Biochemist: How does a minibinder grip a surface where greasy side chains lie among charged and polar ones? It has to cover the first kind without stranding the second away from water.

Structural biologist: That is the problem posed by this STAS domain-containing protein from Micrococcales. All the structures and binding outcomes we discuss are computed, not measured.

Biochemist: The target sequence is: MADANSSDSPPPAVPDHSGSVHALLESGCTRLVLSGEIDLALNSELTEAVADAEAAGLPVQVDARHVTFMDSSGIALLARLASRTPGRLTLIKPPDVVRFLLEVTRIGEMVDIVDSVVPAPAAPVPPDPA

The starting binder is: SGKSPEELLKEANELIAEATRKAMKQKKISEELKEDMREILEKFFKSAERYSELVGKGMTEEEREELIEELEELKEFIKEVIEKYLPN

What does I16Y do, in the binder's first helix?

Structural biologist: It ranks about the same, so the starting design remains the current lead. Ile16 rests against target Ser72, while tyrosine also reaches Asp71 and Leu101. Binder Asn13 loses its hydrogen bond to the Ser72 backbone, which may cancel any gain.

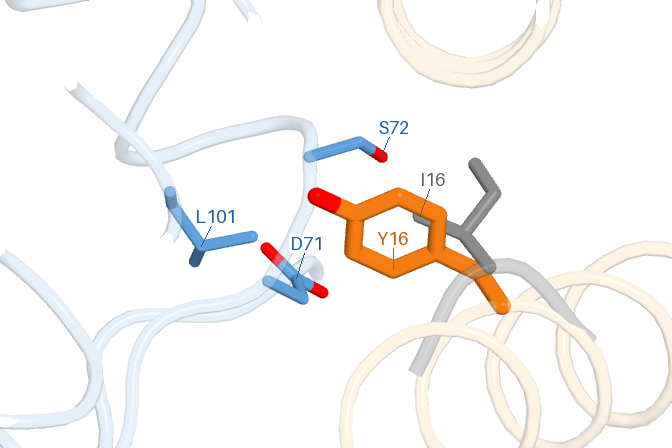
I16Y beside Asp71, Ser72 and Leu101, with the old side chain gray, the new one orange and target residues blue. Each close-up shows one of several predicted models, with close polar atoms joined by dashes; the discussion ignores those that don't recur across predictions.

Biochemist: And A23M+L41S, spanning the first two helices?

Structural biologist: That mutant ranks worse, with no reliable bound arrangement. Originally Ala23 touches target Phe100, and Leu41 touches target Ile75. Methionine could crowd one site, or serine leave the other underfilled.

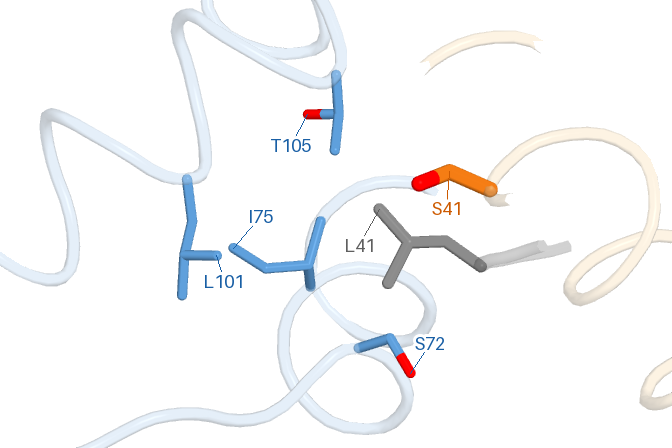
L41S near target Ser72, Ile75, Leu101 and Thr105.

Biochemist: What about R38Q+E76K?

Structural biologist: The predicted effect is positive, and both substitutions enter the current lead. Arg38, in helix 2, has no steady partner, but glutamine lies against target Thr105 and Arg106 and hydrogen-bonds to the latter's backbone. Binder Phe45 also gains target Ile107. Removing a positive charge near Arg106 plausibly helps. Binder position 76, in helix 3, makes no lasting contact either way, but neither substitution is tested alone.

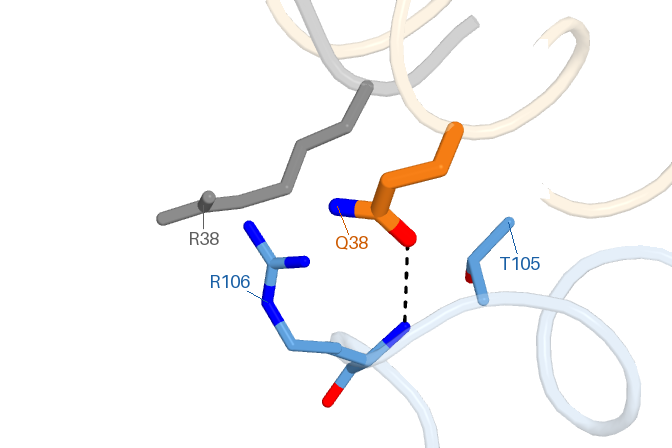
R38Q with target Thr105 and Arg106.

Biochemist: What happens with F45Y in helix 2?

Structural biologist: The ranking hardly moves, and Phe45 stays. It covers target Ile75, Ala76 and Ile107, whereas tyrosine meets Ala76 and Ala79, and binder Ile16 settles against target Ser72. The hydroxyl seems tolerated, without evident benefit.

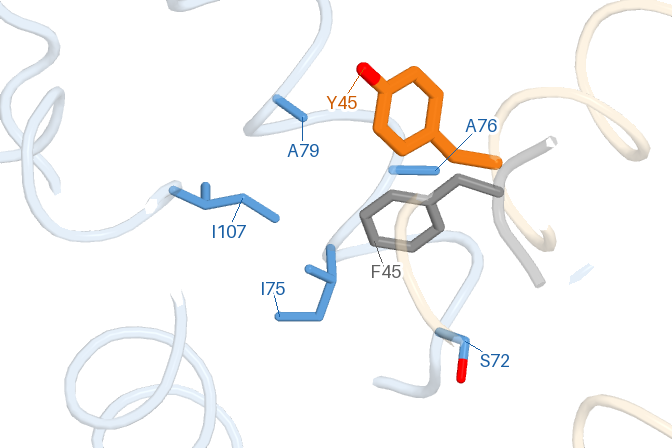
F45Y among target Ser72, Ile75, Ala76, Ala79 and Ile107.

Biochemist: How does M24Y fare, in helix 1?

Structural biologist: Predicted binding is far weaker. Met24 fits against target Asp96, Val97 and Phe100, and with tyrosine the binder has no dependable placement. A rigid ring probably cannot follow the contour that flexible methionine does.

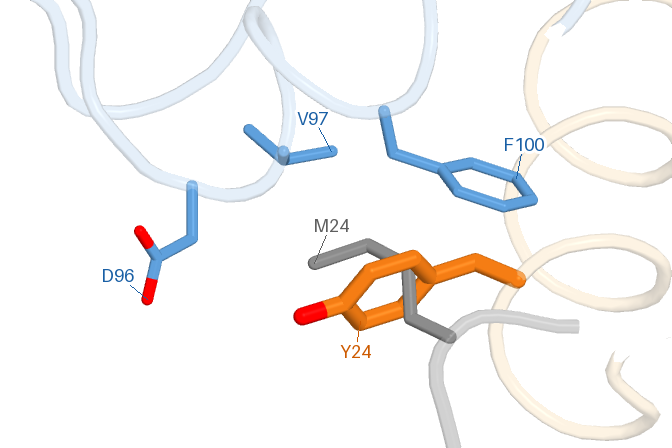
M24Y near target Asp96, Val97 and Phe100.

Biochemist: What does I16K do?

Structural biologist: It ranks far worse, and the complex becomes uncertain. Ile16 only grazes target Ser72, so lost contact explains little. Since tyrosine is tolerated on the starting design, I suspect the cost of partly burying a charge, even with target Asp71 nearby.

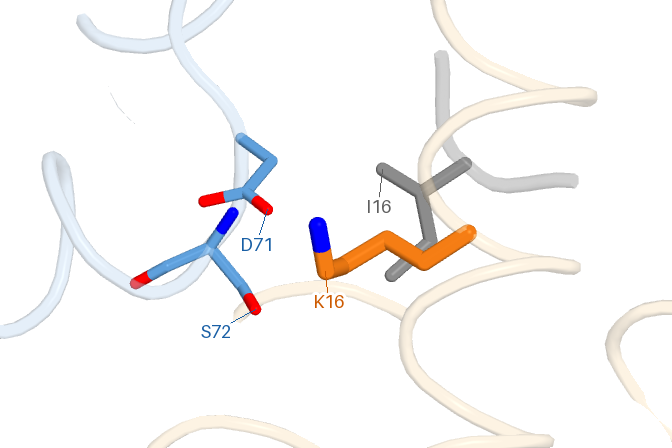
I16K beside target Asp71 and Ser72.

Biochemist: And T20V+F45Y?

Structural biologist: The predicted effect is strongly negative, leaving no trustworthy binding geometry. In the current lead, Thr20 nestles against target Val97, Phe100 and Leu101. F45Y alone is neutral, so suspicion falls on T20V or the combination. Valine resembles threonine in shape, and the contacts don't reveal why the hydroxyl would matter.

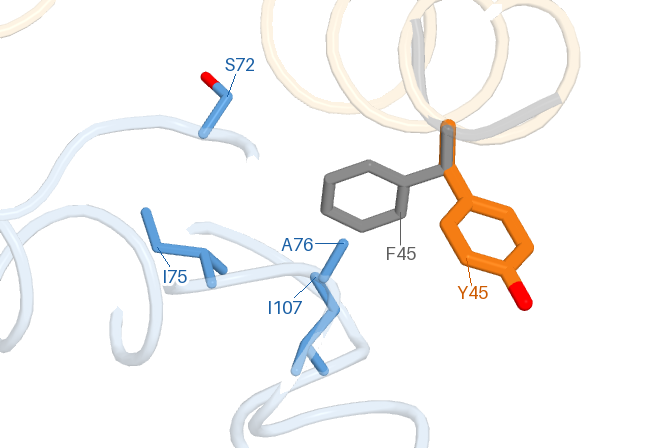
F45Y laid onto the earlier design's pose, near target Ser72, Ile75, Ala76 and Ile107.

Biochemist: What about N13F in helix 1?

Structural biologist: This mutant ranks far worse and lacks a convincing docked position. Asn13 hydrogen-bonds to target Asp71 and Ser72, including the serine's backbone. Phenylalanine cannot make those bonds and probably crowds polar groups that need partners.

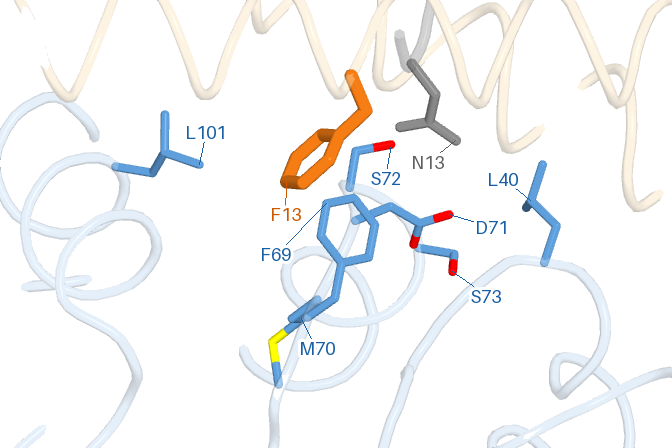
N13F amid target Leu40, Phe69, Asp71, Ser72 and neighbouring residues.

Biochemist: How does I16V+A23E come out?

Structural biologist: Much weaker binding is predicted, with no clear placement. Valine shortens a side chain that only brushes target Ser72, while glutamate brings charge to where Ala23 meets target Phe100. The charge looks more suspect, but the two aren't separated.

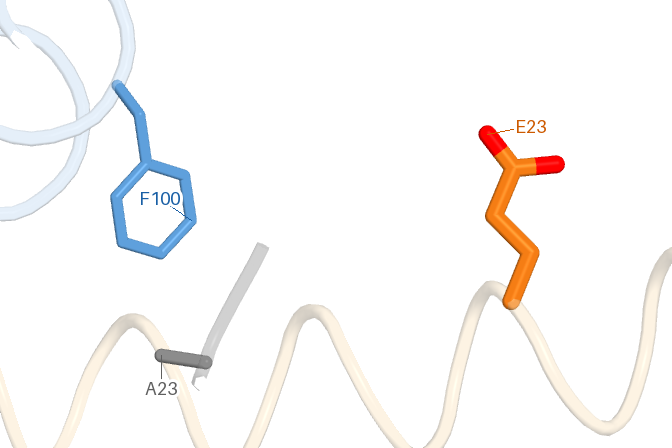
A23E laid onto the earlier design's pose, beside target Phe100.

Biochemist: And F44L, in helix 2?

Structural biologist: It ranks worse. Leucine still touches target Ser72, but binder Thr20 loses target Leu101, binder Phe45 loses target Ile75, and binder Gln38 gives up its backbone hydrogen bond. The ring may brace the wider interface.

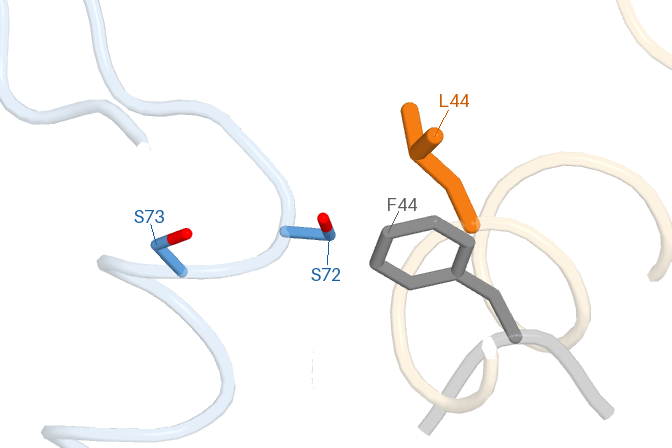
F44L with target Ser72 and Ser73.

Biochemist: What does L41G+F44Q do?

Structural biologist: Its predicted effect is heavily negative, and no credible complex emerges. Leu41 lightly touches target Ser72, Leu101, Thr105 and Ile107, and Phe44 leans on Ser72. Both hydrophobic side chains vanish together, and glycine may also loosen the helix.

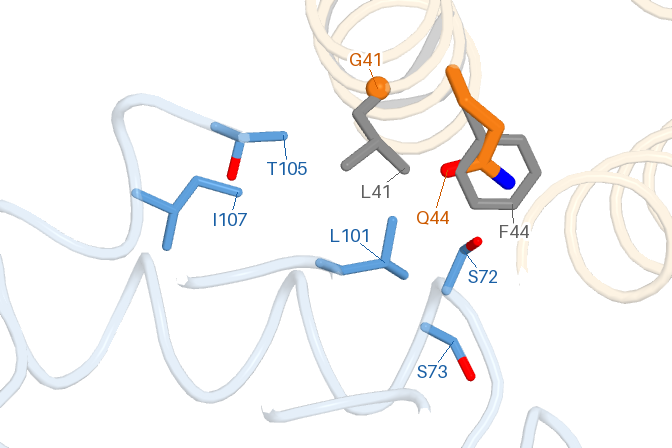
L41G and F44Q laid onto the earlier design's pose, near target Ser72, Leu101, Thr105 and Ile107.

Biochemist: What about Q26L, in the loop after helix 1?

Structural biologist: It ranks better and joins the current lead. Neither glutamine nor leucine contacts the target consistently, so the interface offers no explanation. An effect on the binder's own loop is possible.

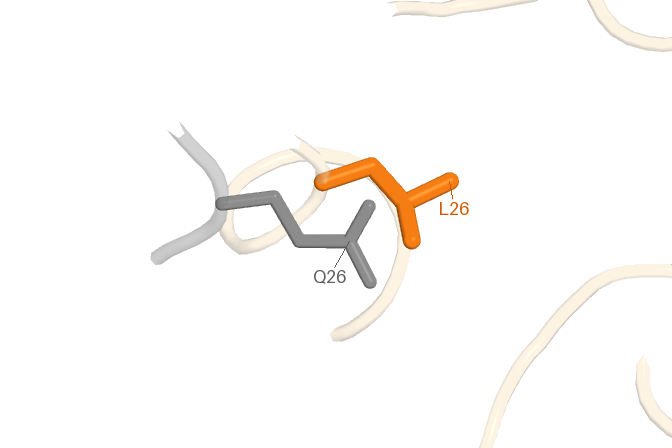
Q26L, with no target residue close enough to be drawn.

Biochemist: And L41F?

Structural biologist: Predicted binding is far stronger, and the current lead takes on Phe41. Where leucine rests on target Ile107, the ring spreads across Leu101, Val104 and Thr105, apparently filling that largely nonpolar patch better. Elsewhere, binder Ala17 and Thr20 reach target Phe69, and binder Arg21 forms a salt bridge with target Glu37. The trade is that binder Gln38 loses its bond to the target backbone, and binder Phe45 leaves target Ala76 and Ile107.

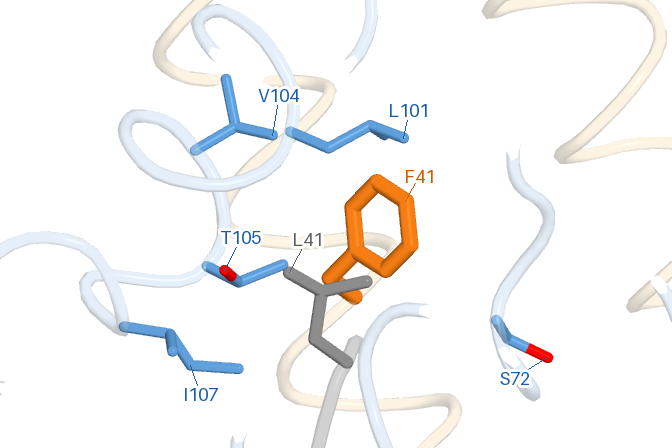
L41F among target Ser72, Leu101, Val104, Thr105 and Ile107.

Biochemist: How does A17P+F44Y do?

Structural biologist: It ranks far worse. Pro17 still touches target Phe69, and Tyr44 still touches target Ser72, so contacts don't account for it. Proline could distort helix 1, or the new hydroxyl could be poorly accommodated.

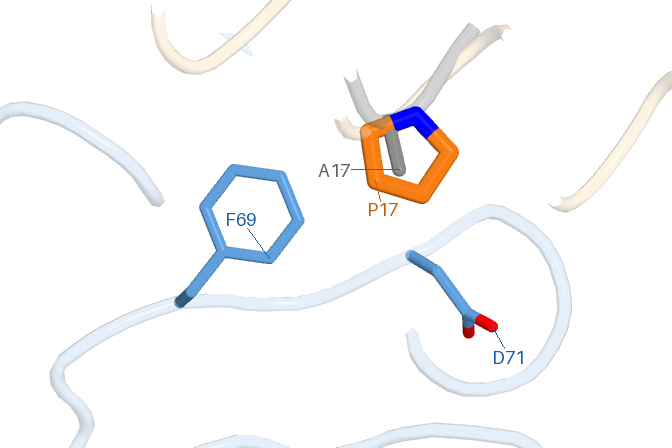
A17P near target Phe69 and Asp71.

Biochemist: What happens with M24A?

Structural biologist: Predicted binding is weaker. Alanine keeps target Val97 but cannot reach Asp96 or Phe100, presumably leaving that surface less well covered.

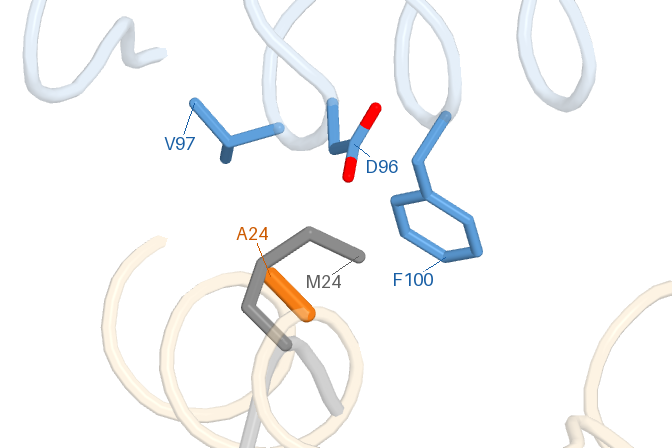
M24A beside target Asp96, Val97 and Phe100.

Biochemist: And M24E?

Structural biologist: The predicted effect is sharply negative, and the binder's placement becomes unreliable. Glutamate approaches methionine's length, but would put a negative charge beside target Asp96 and against nonpolar Val97 and Phe100.

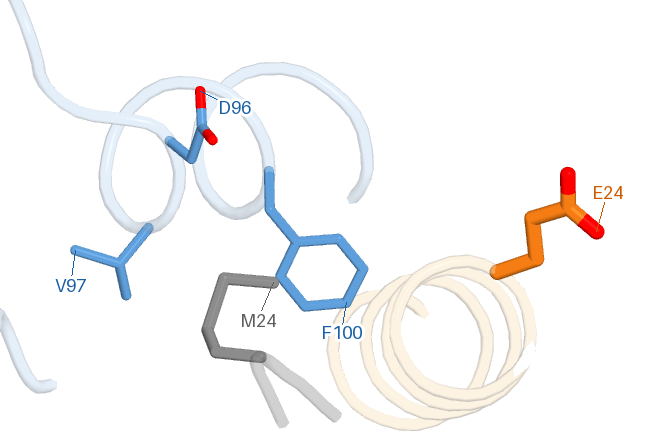
M24E laid onto the earlier design's pose, near target Asp96, Val97 and Phe100.

Biochemist: What about I29V, in the loop?

Structural biologist: The ranking is essentially unchanged, so Ile29 stays. Both side chains touch target Phe100, suggesting that the extra carbon matters little.

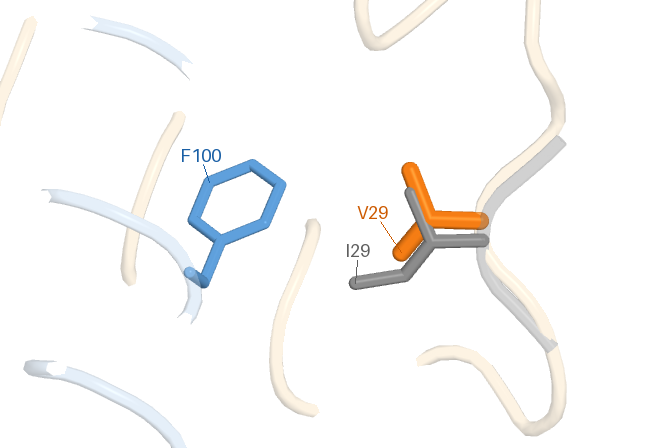
I29V against target Phe100.

Biochemist: How does M24V fare?

Structural biologist: This one ranks worse. Valine retains target Val97 and Phe100 but loses Asp96. Taken with alanine, tyrosine and glutamate, it suggests that the position needs reach, flexibility and no charge.

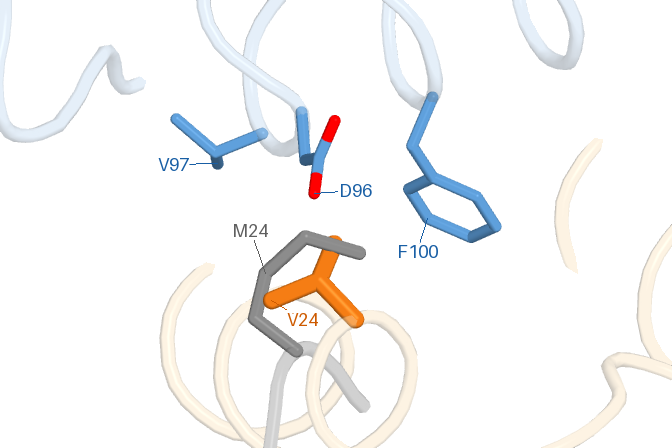
M24V with target Asp96, Val97 and Phe100.

Biochemist: And R21V, in helix 1?

Structural biologist: Far weaker binding is predicted. Valine preserves the contact with target Phe69 but forfeits the salt bridge to target Glu37, the likeliest cause. Valine also suits helices less well.

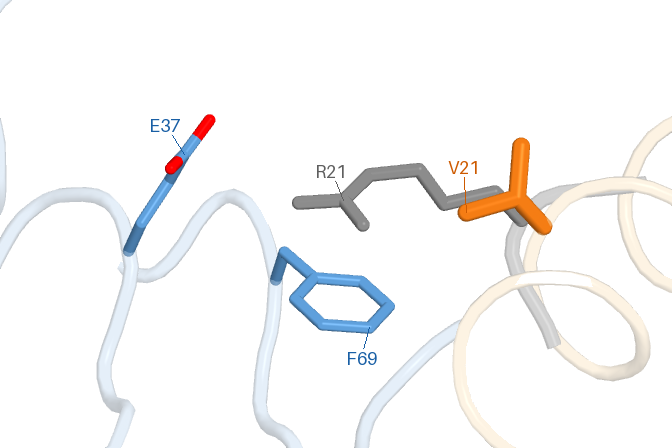
R21V near target Glu37 and Phe69.

Biochemist: Which design comes out best overall?

Structural biologist: The one carrying Q26L+R38Q+L41F+E76K. It ranks far better than the start, and its interface is predicted with confidence.

Its sequence is: SGKSPEELLKEANELIAEATRKAMKLKKISEELKEDMQEIFEKFFKSAERYSELVGKGMTEEEREELIEELEELKKFIKEVIEKYLPN

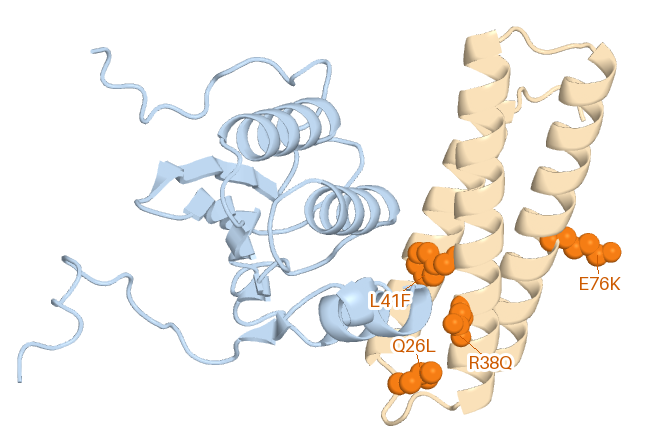
The whole final complex, with the target pale blue, the binder pale orange and side chains that differ from the start as orange spheres.

Biochemist: So what does this target want from a binder?

Structural biologist: The predictions favor close, uncharged packing over the target's Val97, Phe100, Leu101 and Val104. The binder supplies it with aromatic Phe41 and flexible Met24, supported by Thr20, Ala23, Met37 and isoleucine or valine at 29. Binder Phe44 and Phe45 put rings against target Ser72, with Phe45 also covering Ile75.

Around that core, they favor matched polar partners: binder Asn13 for target Asp71 and Ser72, and binder Arg21 for target Glu37. Binder Lys34 also pairs with target Glu103, though no mutant tests it.

They argue against charge at binder positions 16 and 24, a ring or short side chain at 24, leucine at 44, and replacing Asn13 or Arg21 with hydrophobic residues. Proline at 17, valine at 20, larger residues at 23 and tiny ones at 41 also look risky, though that evidence comes only from paired substitutions.